# An antibody Fv against an algal glutaredoxin domain

The target is a glutaredoxin domain-containing protein from green algae (Chlorophyta).

Target sequence: MSASCAAVVRRSVQSCRAAPAPLRARAAARGVSTRSSVRVRAAGGDLKAEIKERNAANPVVVYSKTYCPFCTRVKSLLQEMGVKPIVIELDVIPDGDTVQATLAGVSGMRTVPQVFIGGELVGGCDDTVAAKTSGRLEGLLAAAGAI

Starting Fv: VH: EVQLQQSGAELVKPGASVKLSCTASGFTFDAPITHWVKQRPEQGLEWIGRINLQNGIIKYDPKFQGKATITADTSSNTAYLQLSSLTSEDTAVYYCARAPNMLYWGQGTTLTVSS VL: DIVLTQSQKFMSTSVGDRVSVTCKASQNIGSFLAWYQQKPGQSPKALIYSASDRFSGVPDRFTGSGSGTDFTLTISNVQSEDLAEYFCQQGYSAVNTFGGGTKLEIK

Folding the sequences together gives this model.
Amino acid sequence: MSASCAAVVRRSVQSCRAAPAPLRARAAARGVSTRSSVRVRAAGGDLKAEIKERNAANPVVVYSKTYCPFCTRVKSLLQEMGVKPIVIELDVIPDGDTVQATLAGVSGMRTVPQVFIGGELVGGCDDTVAAKTSGRLEGLLAAAGAI
Amino acid sequence: EVQLQQSGAELVKPGASVKLSCTASGFTFDAPITHWVKQRPEQGLEWIGRINLQNGIIKYDPKFQGKATITADTSSNTAYLQLSSLTSEDTAVYYCARAPNMLYWGQGTTLTVSS
Amino acid sequence: DIVLTQSQKFMSTSVGDRVSVTCKASQNIGSFLAWYQQKPGQSPKALIYSASDRFSGVPDRFTGSGSGTDFTLTISNVQSEDLAEYFCQQGYSAVNTFGGGTKLEIK
Repeated sequence: MSASCAAVVRRSVQSCRAAPAPLRARAAARGVSTRSSVRVRAAGGDLKAEIKERNAANPVVVYSKTYCPFCTRVKSLLQEMGVKPIVIELDVIPDGDTVQATLAGVSGMRTVPQVFIGGELVGGCDDTVAAKTSGRLEGLLAAAGAI
Repeated sequence: EVQLQQSGAELVKPGASVKLSCTASGFTFDAPITHWVKQRPEQGLEWIGRINLQNGIIKYDPKFQGKATITADTSSNTAYLQLSSLTSEDTAVYYCARAPNMLYWGQGTTLTVSS
Repeated sequence: DIVLTQSQKFMSTSVGDRVSVTCKASQNIGSFLAWYQQKPGQSPKALIYSASDRFSGVPDRFTGSGSGTDFTLTISNVQSEDLAEYFCQQGYSAVNTFGGGTKLEIK
């Protein structure tokens, strides 16, 4: 049960790239106004620095998309370990594409999930599972104060 | 703006106990790690321990086991450091700091233990 | 216990100079090292985390480098306001430790 999506998609990169929603059908028409509180304040600011600070200020940060099975697997693994990460759902926040593009400059990864512990990149789903299997994940979590 | 406000200076007698506080403002609840650090006059920084305000997990430097007790009140975003059986060696400035990497620091609380 | 050694207790320099503060760990700590500045009469302030990442608002003249056991904080174009004590700190283990500090004086 826990490996259902991994069994099928193991041949591909251990990451999720969903096709963009058909924004032409909706977004341009009315998306004038509201951006969520997780909106990037990029005016004169350095989004890259804000991402780095978020990653360093919190024991665990996960960049995710709500529909991604690898993201779900990572979030479930952390929950089973008693960890409550800061989760940034890039498909929900208004500037998610910009955040993800800037995040790639921080991490060197263009895909989700991306897991940061104590400000350090663990990687995606495979990297996180491998760290769990080796016992390294518990050490990283304990050092960051997540457990 | 992120700020850590610590309680005021304390003058106490040997053998007493004291409870120091550190209240965060300008944070969201998602920066949960609070550290306590001691600095005696003309000495360096000593890490006492930390608490994760979200899950309640506490770690101490073994040197402070039995001397220090760290607690928190998550509803007020406040961490506490209680020091017991005070001696002159406890005379110091006590700092709180937040985030796994101690990115944000309070102003310090001066504790003087004097007969 | 992870011991951090800052071999220079005192350093003296002039405005405009470049100075390096060193920190040596007793074991490999990867990049889990931070640098703090404490000006006279003030609380410590974060400068560098993860060995080389500048914290928000820290001037570009502060640079952290190194990994494993040997770490360096470099201050280029030293300014008079850099008069302070500098501490390294490891977060590799759940029990954190600090270096002994290096006091920088400006002539």

The site spans the end of a target helix and the following loop (Lys52 to Pro59), the region around Glu120, and the C-terminus (Ala142 to Ile147). Binder residues carry a VH or VL label, and numbering is sequential along each chain. All structures and binding outcomes here are computed predictions, with no assay behind them.

## CDR-H3 and the surrounding loops

Round 1 changes VH Leu103 to Tyr, VH Tyr104 to Phe and VL Ala94 to Lys. The leucine rests on target Ala56 and Ala57, the tyrosine hydrogen-bonds to Glu53, and the alanine grazes Ala142 and Ala143. Predicted affinity decreases sharply from the start. No reliable pose emerges, so the contacts cannot explain why.

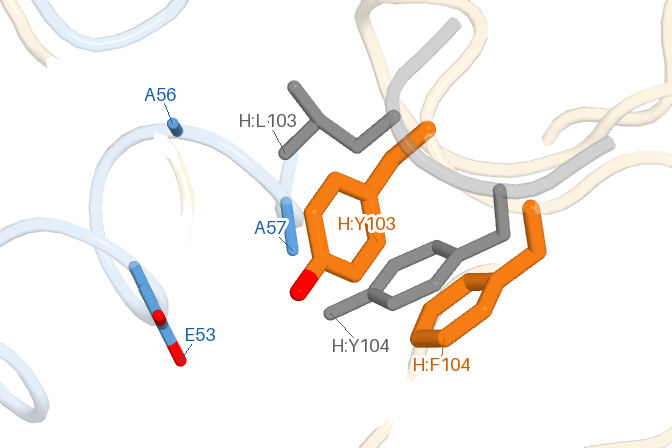
VH Leu103 to Tyr and VH Tyr104 to Phe near target Glu53, Ala56 and Ala57, with old side chains gray, new ones orange and target residues blue. In every panel, a dashed line is a polar contact in that particular model; the text follows the consensus of the predictions, so the two can differ.

Round 2 returns to the start with VH Asp30 to Ala, VL Phe55 to Tyr and VL Ala94 to Leu. The original residues meet target Ile86, Glu53 and, lightly, Ala142 and Ala143, respectively. This variant is predicted to bind far more weakly. Its placement is uncertain, and no single mutation can be blamed.

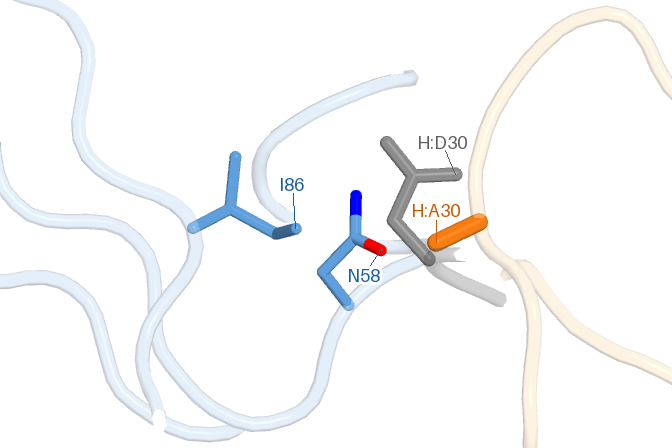
VH Asp30 to Ala beside target Asn58 and Ile86.

Round 3 makes VH Arg50 to Ile, VL Phe32 to Val and VL Ser50 to Asp. The arginine hydrogen-bonds to the backbone of target Ala142 and Ala143, the phenylalanine covers Glu120 and Leu140, and the serine bonds to Glu120. The set is expected to hurt badly. There is no dependable pose, but isoleucine cannot replace arginine's hydrogen bonds, and aspartate may repel Glu120.

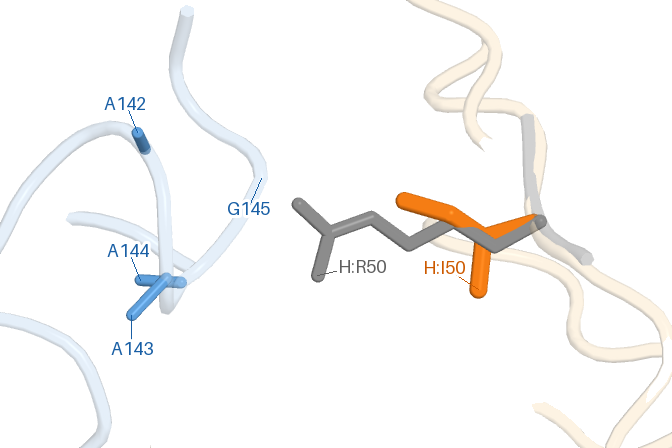
VH Arg50 to Ile, overlaid on the earlier pose beside target Ala142 to Gly145.

Round 4 combines VH Ile33 to Leu, VH Asn101 to Arg and VL Phe55 to Gln. The isoleucine lies against target Pro59 and Gly145, the asparagine bonds to the Ala56 backbone, and the phenylalanine contacts Glu53. By the score, the result is far inferior to the start. All three positions lose most or all of their contact, and VH Pro100 leaves target Asn58 and Pro59, suggesting a poorer fit at the center.

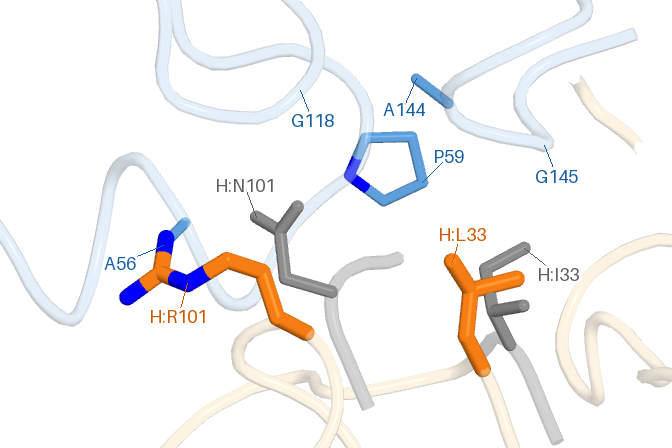
VH Ile33 to Leu and VH Asn101 to Arg among target Ala56, Pro59 and Gly145.

Round 5 tests VH Ala99 to Gly, removing a methyl group from a CDR-H3 residue that sits against target Ala57. Predicted affinity increases, and this becomes the running best. Glycine only brushes Ala57, while VH Pro100 gains target Gly118, VH Gln54 gains Lys84, and VH Asp30 leaves Ile86. A smaller, more flexible residue may let the loop settle better.

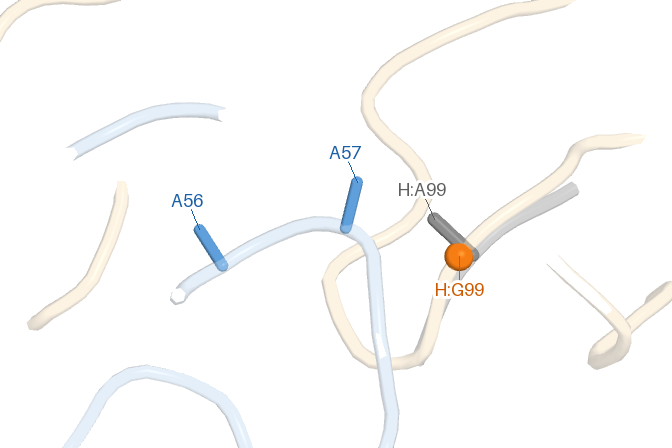
VH Ala99 to Gly next to target Ala56 and Ala57.

Round 6 introduces VH Phe29 to Thr, VH Asn52 to Asp and VL Tyr49 to Ser. The phenylalanine leans on target Arg54, and the asparagine bonds to the Gly145 backbone. The tyrosine, a framework residue, bonds to the Lys52 backbone and covers Ala56. These mutations are predicted to impair binding severely. No pose is trustworthy, though aspartate lacks asparagine's hydrogen-bond donor and serine probably cannot reach the helix.

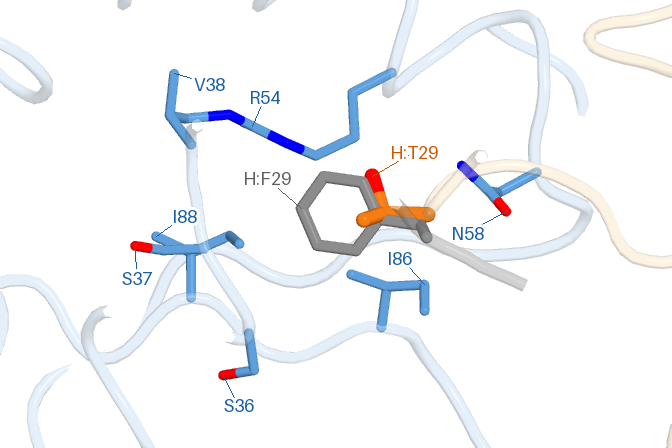
VH Phe29 to Thr, overlaid on the earlier pose near target Arg54, Asn58 and Ile86.

Round 7 lengthens VH Asn101 to Gln, where the asparagine bonds to the backbone of target Ala56 and Gly118. Predicted affinity is essentially unchanged, and the mutation is not kept. Glutamine retains only the Gly118 bond. VL Ser56 gains a bond to target Glu53 as VL Ser31 loses its bond to Glu120, so the changes may roughly cancel.

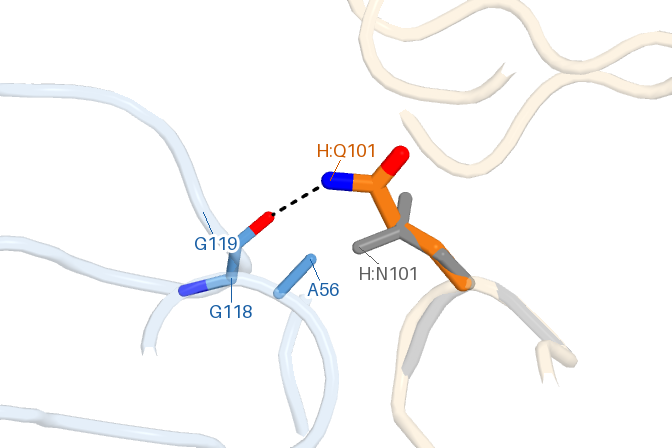
VH Asn101 to Gln with target Ala56, Gly118 and Gly119.

## CDR-L1, CDR-H1 and the flanks of the site

Round 8 alters CDR-L1 with VL Gly30 to Glu, VL Ser31 to Thr and VL Phe32 to Ile. The glycine has no stable contact, the serine hydrogen-bonds to target Glu120, and the phenylalanine covers Glu120 and Leu140. The variant is predicted to bind more tightly, and all three mutations enter the running best. The new glutamate forms a salt bridge with target Arg136, while threonine and isoleucine preserve the Glu120 contacts. The charge pair plausibly outweighs lost packing on target Leu140 and Lys84, but its effect is not isolated.

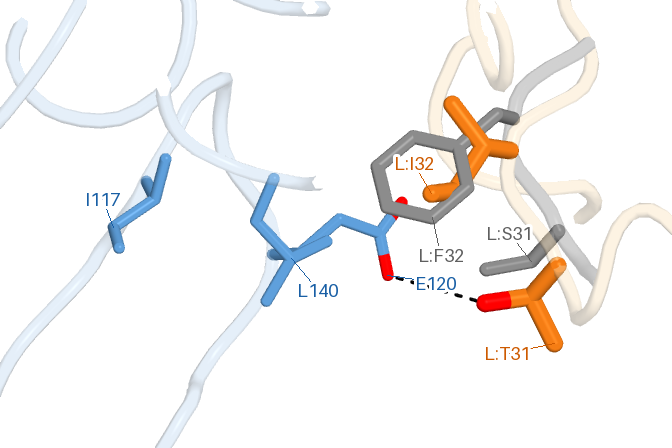
VL Phe32 to Ile and VL Ser31 to Thr near target Ile117, Glu120 and Leu140.

Round 9 takes VH Asp30 to Asn, VH Pro32 to Glu and VL Tyr92 to Phe. The aspartate's backbone bonds to target Asn58, the proline rests on Pro59, and the tyrosine skims Ala143. Predicted affinity decreases. Both CDR-H1 positions disengage, while the VL contact stays faint. Replacing a rigid, nonpolar ring with a charge may unsettle the fit around Pro59.

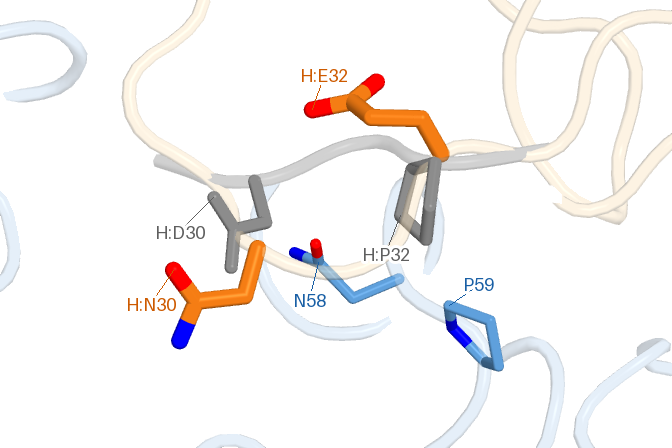
VH Asp30 to Asn and VH Pro32 to Glu beside target Asn58 and Pro59.

Round 10 applies VH Asn55 to Val, VL Glu30 to Trp and VL Tyr49 to Ile. The asparagine bonds to the backbone of target Ala146, the glutamate pairs with Arg136, and the tyrosine holds the Lys52 backbone and Ala56. This combination is expected to hurt greatly. Tryptophan lies against Arg136, but valine and isoleucine make only glancing contacts. Trading polar bonds for nonpolar surface seems the likely cost, compounded by lost backbone bonds from VH Arg50 and VH Asn101.

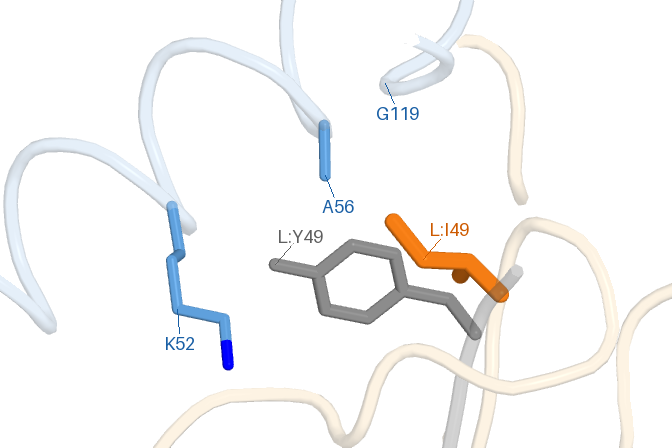
VL Tyr49 to Ile near target Lys52, Ala56 and Gly119.

## The VH loops around target Ala57 and Pro59

Round 11 brings VH Gly99 to Arg, VH Pro100 to Leu and VL Ala94 to Asp. The proline nestles among target Ala57, Asn58, Pro59, Gly118 and Ala144, while the glycine grazes Ala57 and the alanine grazes Ala142 and Ala143. The design is far inferior to the running best by the score. Arginine meets Ala57 and leucine forms a backbone bond to it, yet the pose shifts and neighboring contacts break. The added bulk probably crowds the center.

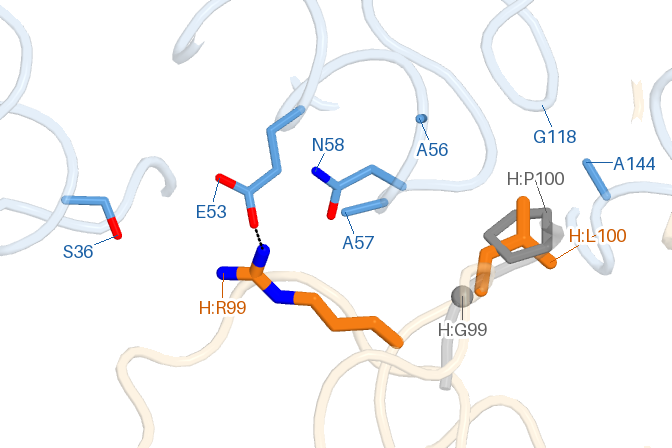
VH Pro100 to Leu and VH Gly99 to Arg among target Ala57, Asn58, Gly118 and Ala144.

Round 12 tries VH Asp30 to Thr, VH Asn55 to Leu and VH Asn101 to Ser. The aspartate's backbone bonds to target Asn58, the first asparagine to the Ala146 backbone, and the second to that of Ala56 and Gly118. A large decrease in predicted affinity follows. The complex cannot be placed reliably, so loss of the amide hydrogen bonds is only a possible cause.

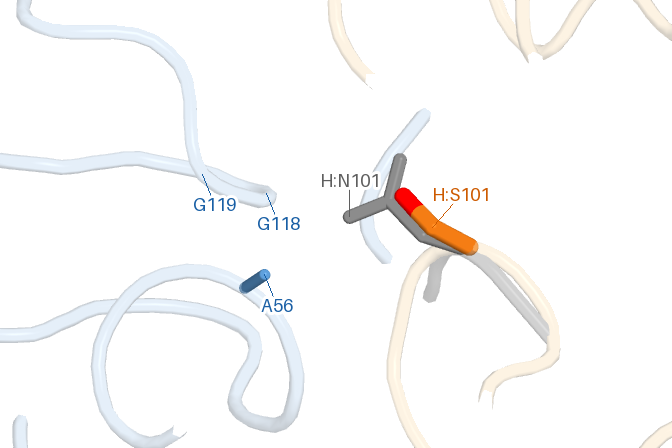
VH Asn101 to Ser, overlaid on the earlier pose with target Ala56, Gly118 and Gly119.

Round 13 changes VH Ile33 to Arg, VL Asp53 to Glu and VL Ser93 to Gln. The isoleucine contacts target Pro59 and Gly145, the aspartate forms a salt bridge with Lys52, and the serine brushes Ala143. The Fv is predicted to bind much more weakly. It finds no convincing pose; one possibility is that a long, charged arginine suits the nonpolar Pro59 patch poorly.

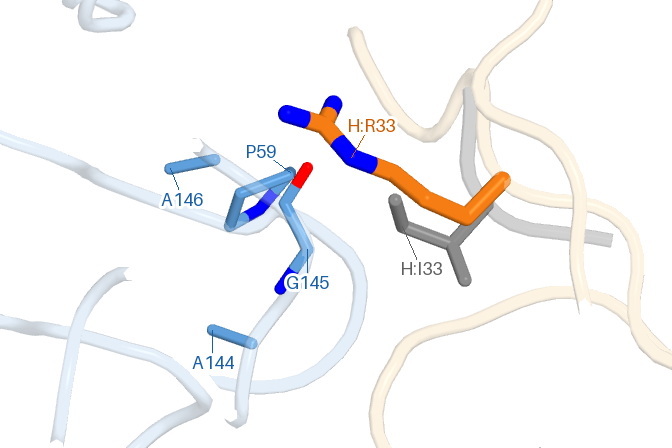
VH Ile33 to Arg, overlaid on the earlier pose near target Pro59, Ala144 and Gly145.

Round 14 makes VH Pro100 to Thr, VH Asn101 to Gln and VL Leu33 to Phe. The proline touches target Ala57 to Pro59, Gly118 and Ala144, the asparagine bonds to the Ala56 and Gly118 backbone, and the leucine has no lasting contact. The set is predicted to improve binding and becomes the running best.

Threonine keeps much of the packing and hydrogen-bonds to the backbone of target Ala57 and Asn58. Glutamine bonds to Ala56 through its main chain and still reaches Gly118, while VH Tyr104 lets go of Glu53. Unlike proline, threonine offers a backbone NH and a hydroxyl. Since glutamine alone is neutral in round 7, these donors are a plausible source of the gain, though either companion mutation may contribute.

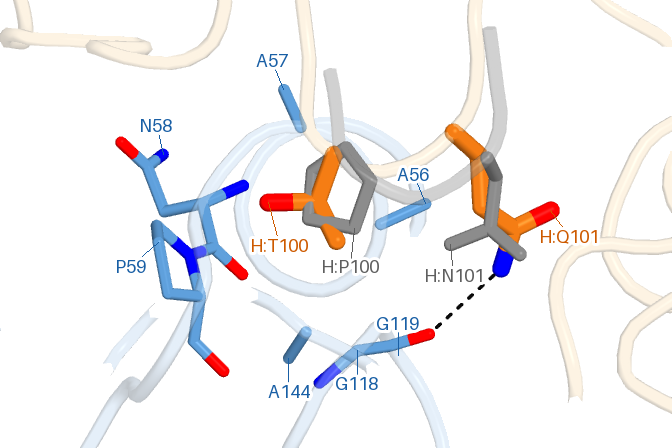
VH Pro100 to Thr and VH Asn101 to Gln with target Ala56 to Pro59, Gly118 and Ala144.

## CDR-H1 and the target helix

Round 15 enlarges VH Ala31 to Ile, at a position whose backbone bonds to target Asn58. Predicted binding holds about level, and alanine stays. Isoleucine reaches Ala57, perhaps offsetting the Asn58 contacts lost both here and at VH Thr100.

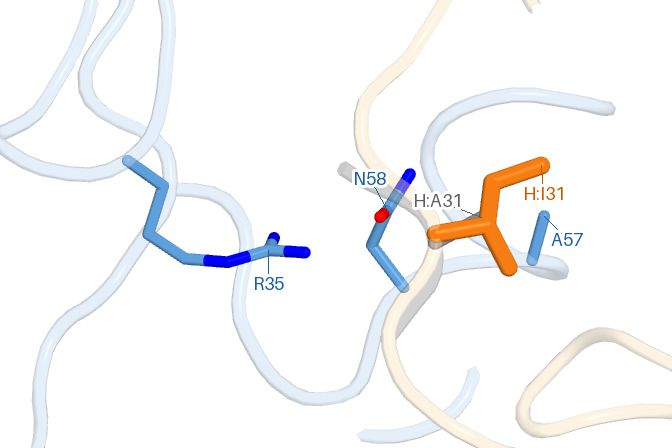
VH Ala31 to Ile near target Arg35, Ala57 and Asn58.

Round 16 combines VH Phe29 to Tyr, VH Gly99 to Leu and VL Tyr49 to Phe. The phenylalanine rests on target Arg54 and Ala57, the glycine grazes Ala57, and the tyrosine lies along Lys52, Glu53 and Ala56, now bonding to the Glu53 backbone. The mutations are predicted to impair binding. VH Tyr29 bonds to Glu53 and VH Leu99 meets Ala57, but VL Phe49 lacks the hydroxyl for its backbone bond, and VH bonds to target Asn58 and Gly145 are lost. Crowding in CDR-H3 and the missing hydroxyl may both matter.

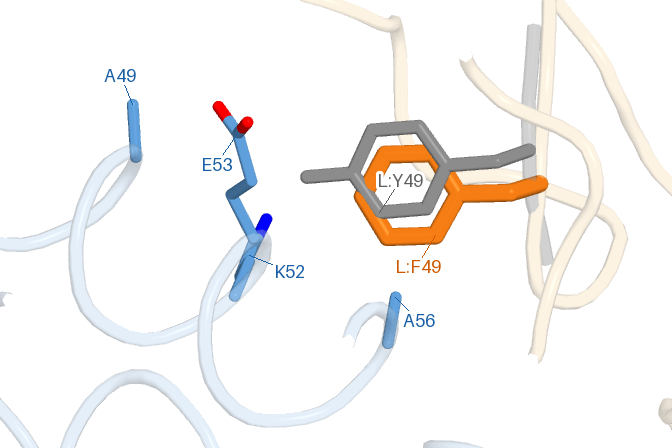
VL Tyr49 to Phe along target Lys52, Glu53 and Ala56.

Round 17 tests VH Phe29 to Trp alone, replacing the ring that lies on target Arg54 and Ala57. Predicted affinity scarcely moves, so the running best stands. Tryptophan makes no consistent contact, VH Asp30 regains target Ile86, and VH Asn55 loses its Gly145 bond. Packing at this position appears replaceable.

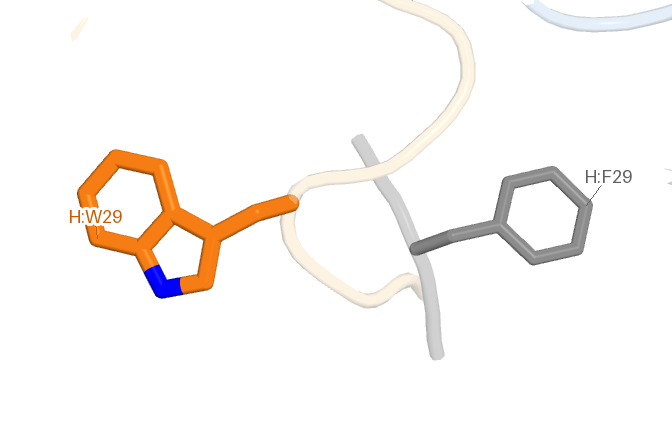
VH Phe29 to Trp, with the old binder overlaid on the new pose and no target residue near enough to draw.

## The whole interface

The overall best is the round 14 design, which has a confidently modelled interface and is predicted to bind far more tightly than the start. It carries VH Ala99 to Gly, VH Pro100 to Thr, VH Asn101 to Gln, VL Gly30 to Glu, VL Ser31 to Thr, VL Phe32 to Ile and VL Leu33 to Phe.

Final Fv: VH: EVQLQQSGAELVKPGASVKLSCTASGFTFDAPITHWVKQRPEQGLEWIGRINLQNGIIKYDPKFQGKATITADTSSNTAYLQLSSLTSEDTAVYYCARGTQMLYWGQGTTLTVSS VL: DIVLTQSQKFMSTSVGDRVSVTCKASQNIETIFAWYQQKPGQSPKALIYSASDRFSGVPDRFTGSGSGTDFTLTISNVQSEDLAEYFCQQGYSAVNTFGGGTKLEIK

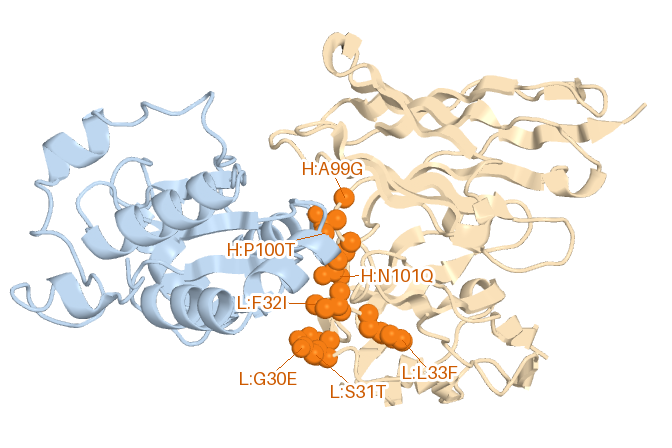
The final complex, with the target pale blue, the binder pale orange and side chains that differ from the start as orange spheres.

The predictions favor a binder that hydrogen-bonds to the exposed backbone of this alanine- and glycine-rich site. At the center, that means a tiny residue at VH 99, a small polar one at VH 100 and an amide at VH 101. The donors VH Arg50, VH Asn52 and VH Asn55 hold the target's C-terminus, while nonpolar VH Pro32 and VH Ile33 cover target Pro59. On the flanks, the favored design sets acids at VL 30 and VL 53 against target Arg136 and Lys52, and keeps both the ring and hydroxyl of VL Tyr49 on the helix.

VH 29 and VH 31 tolerate larger hydrophobic residues without predicted gain. The predictions disfavor bulk at VH 99, charge beside target Pro59, and removal of side chains that bond to the target backbone, although each of these warnings rests on mutations made in combination.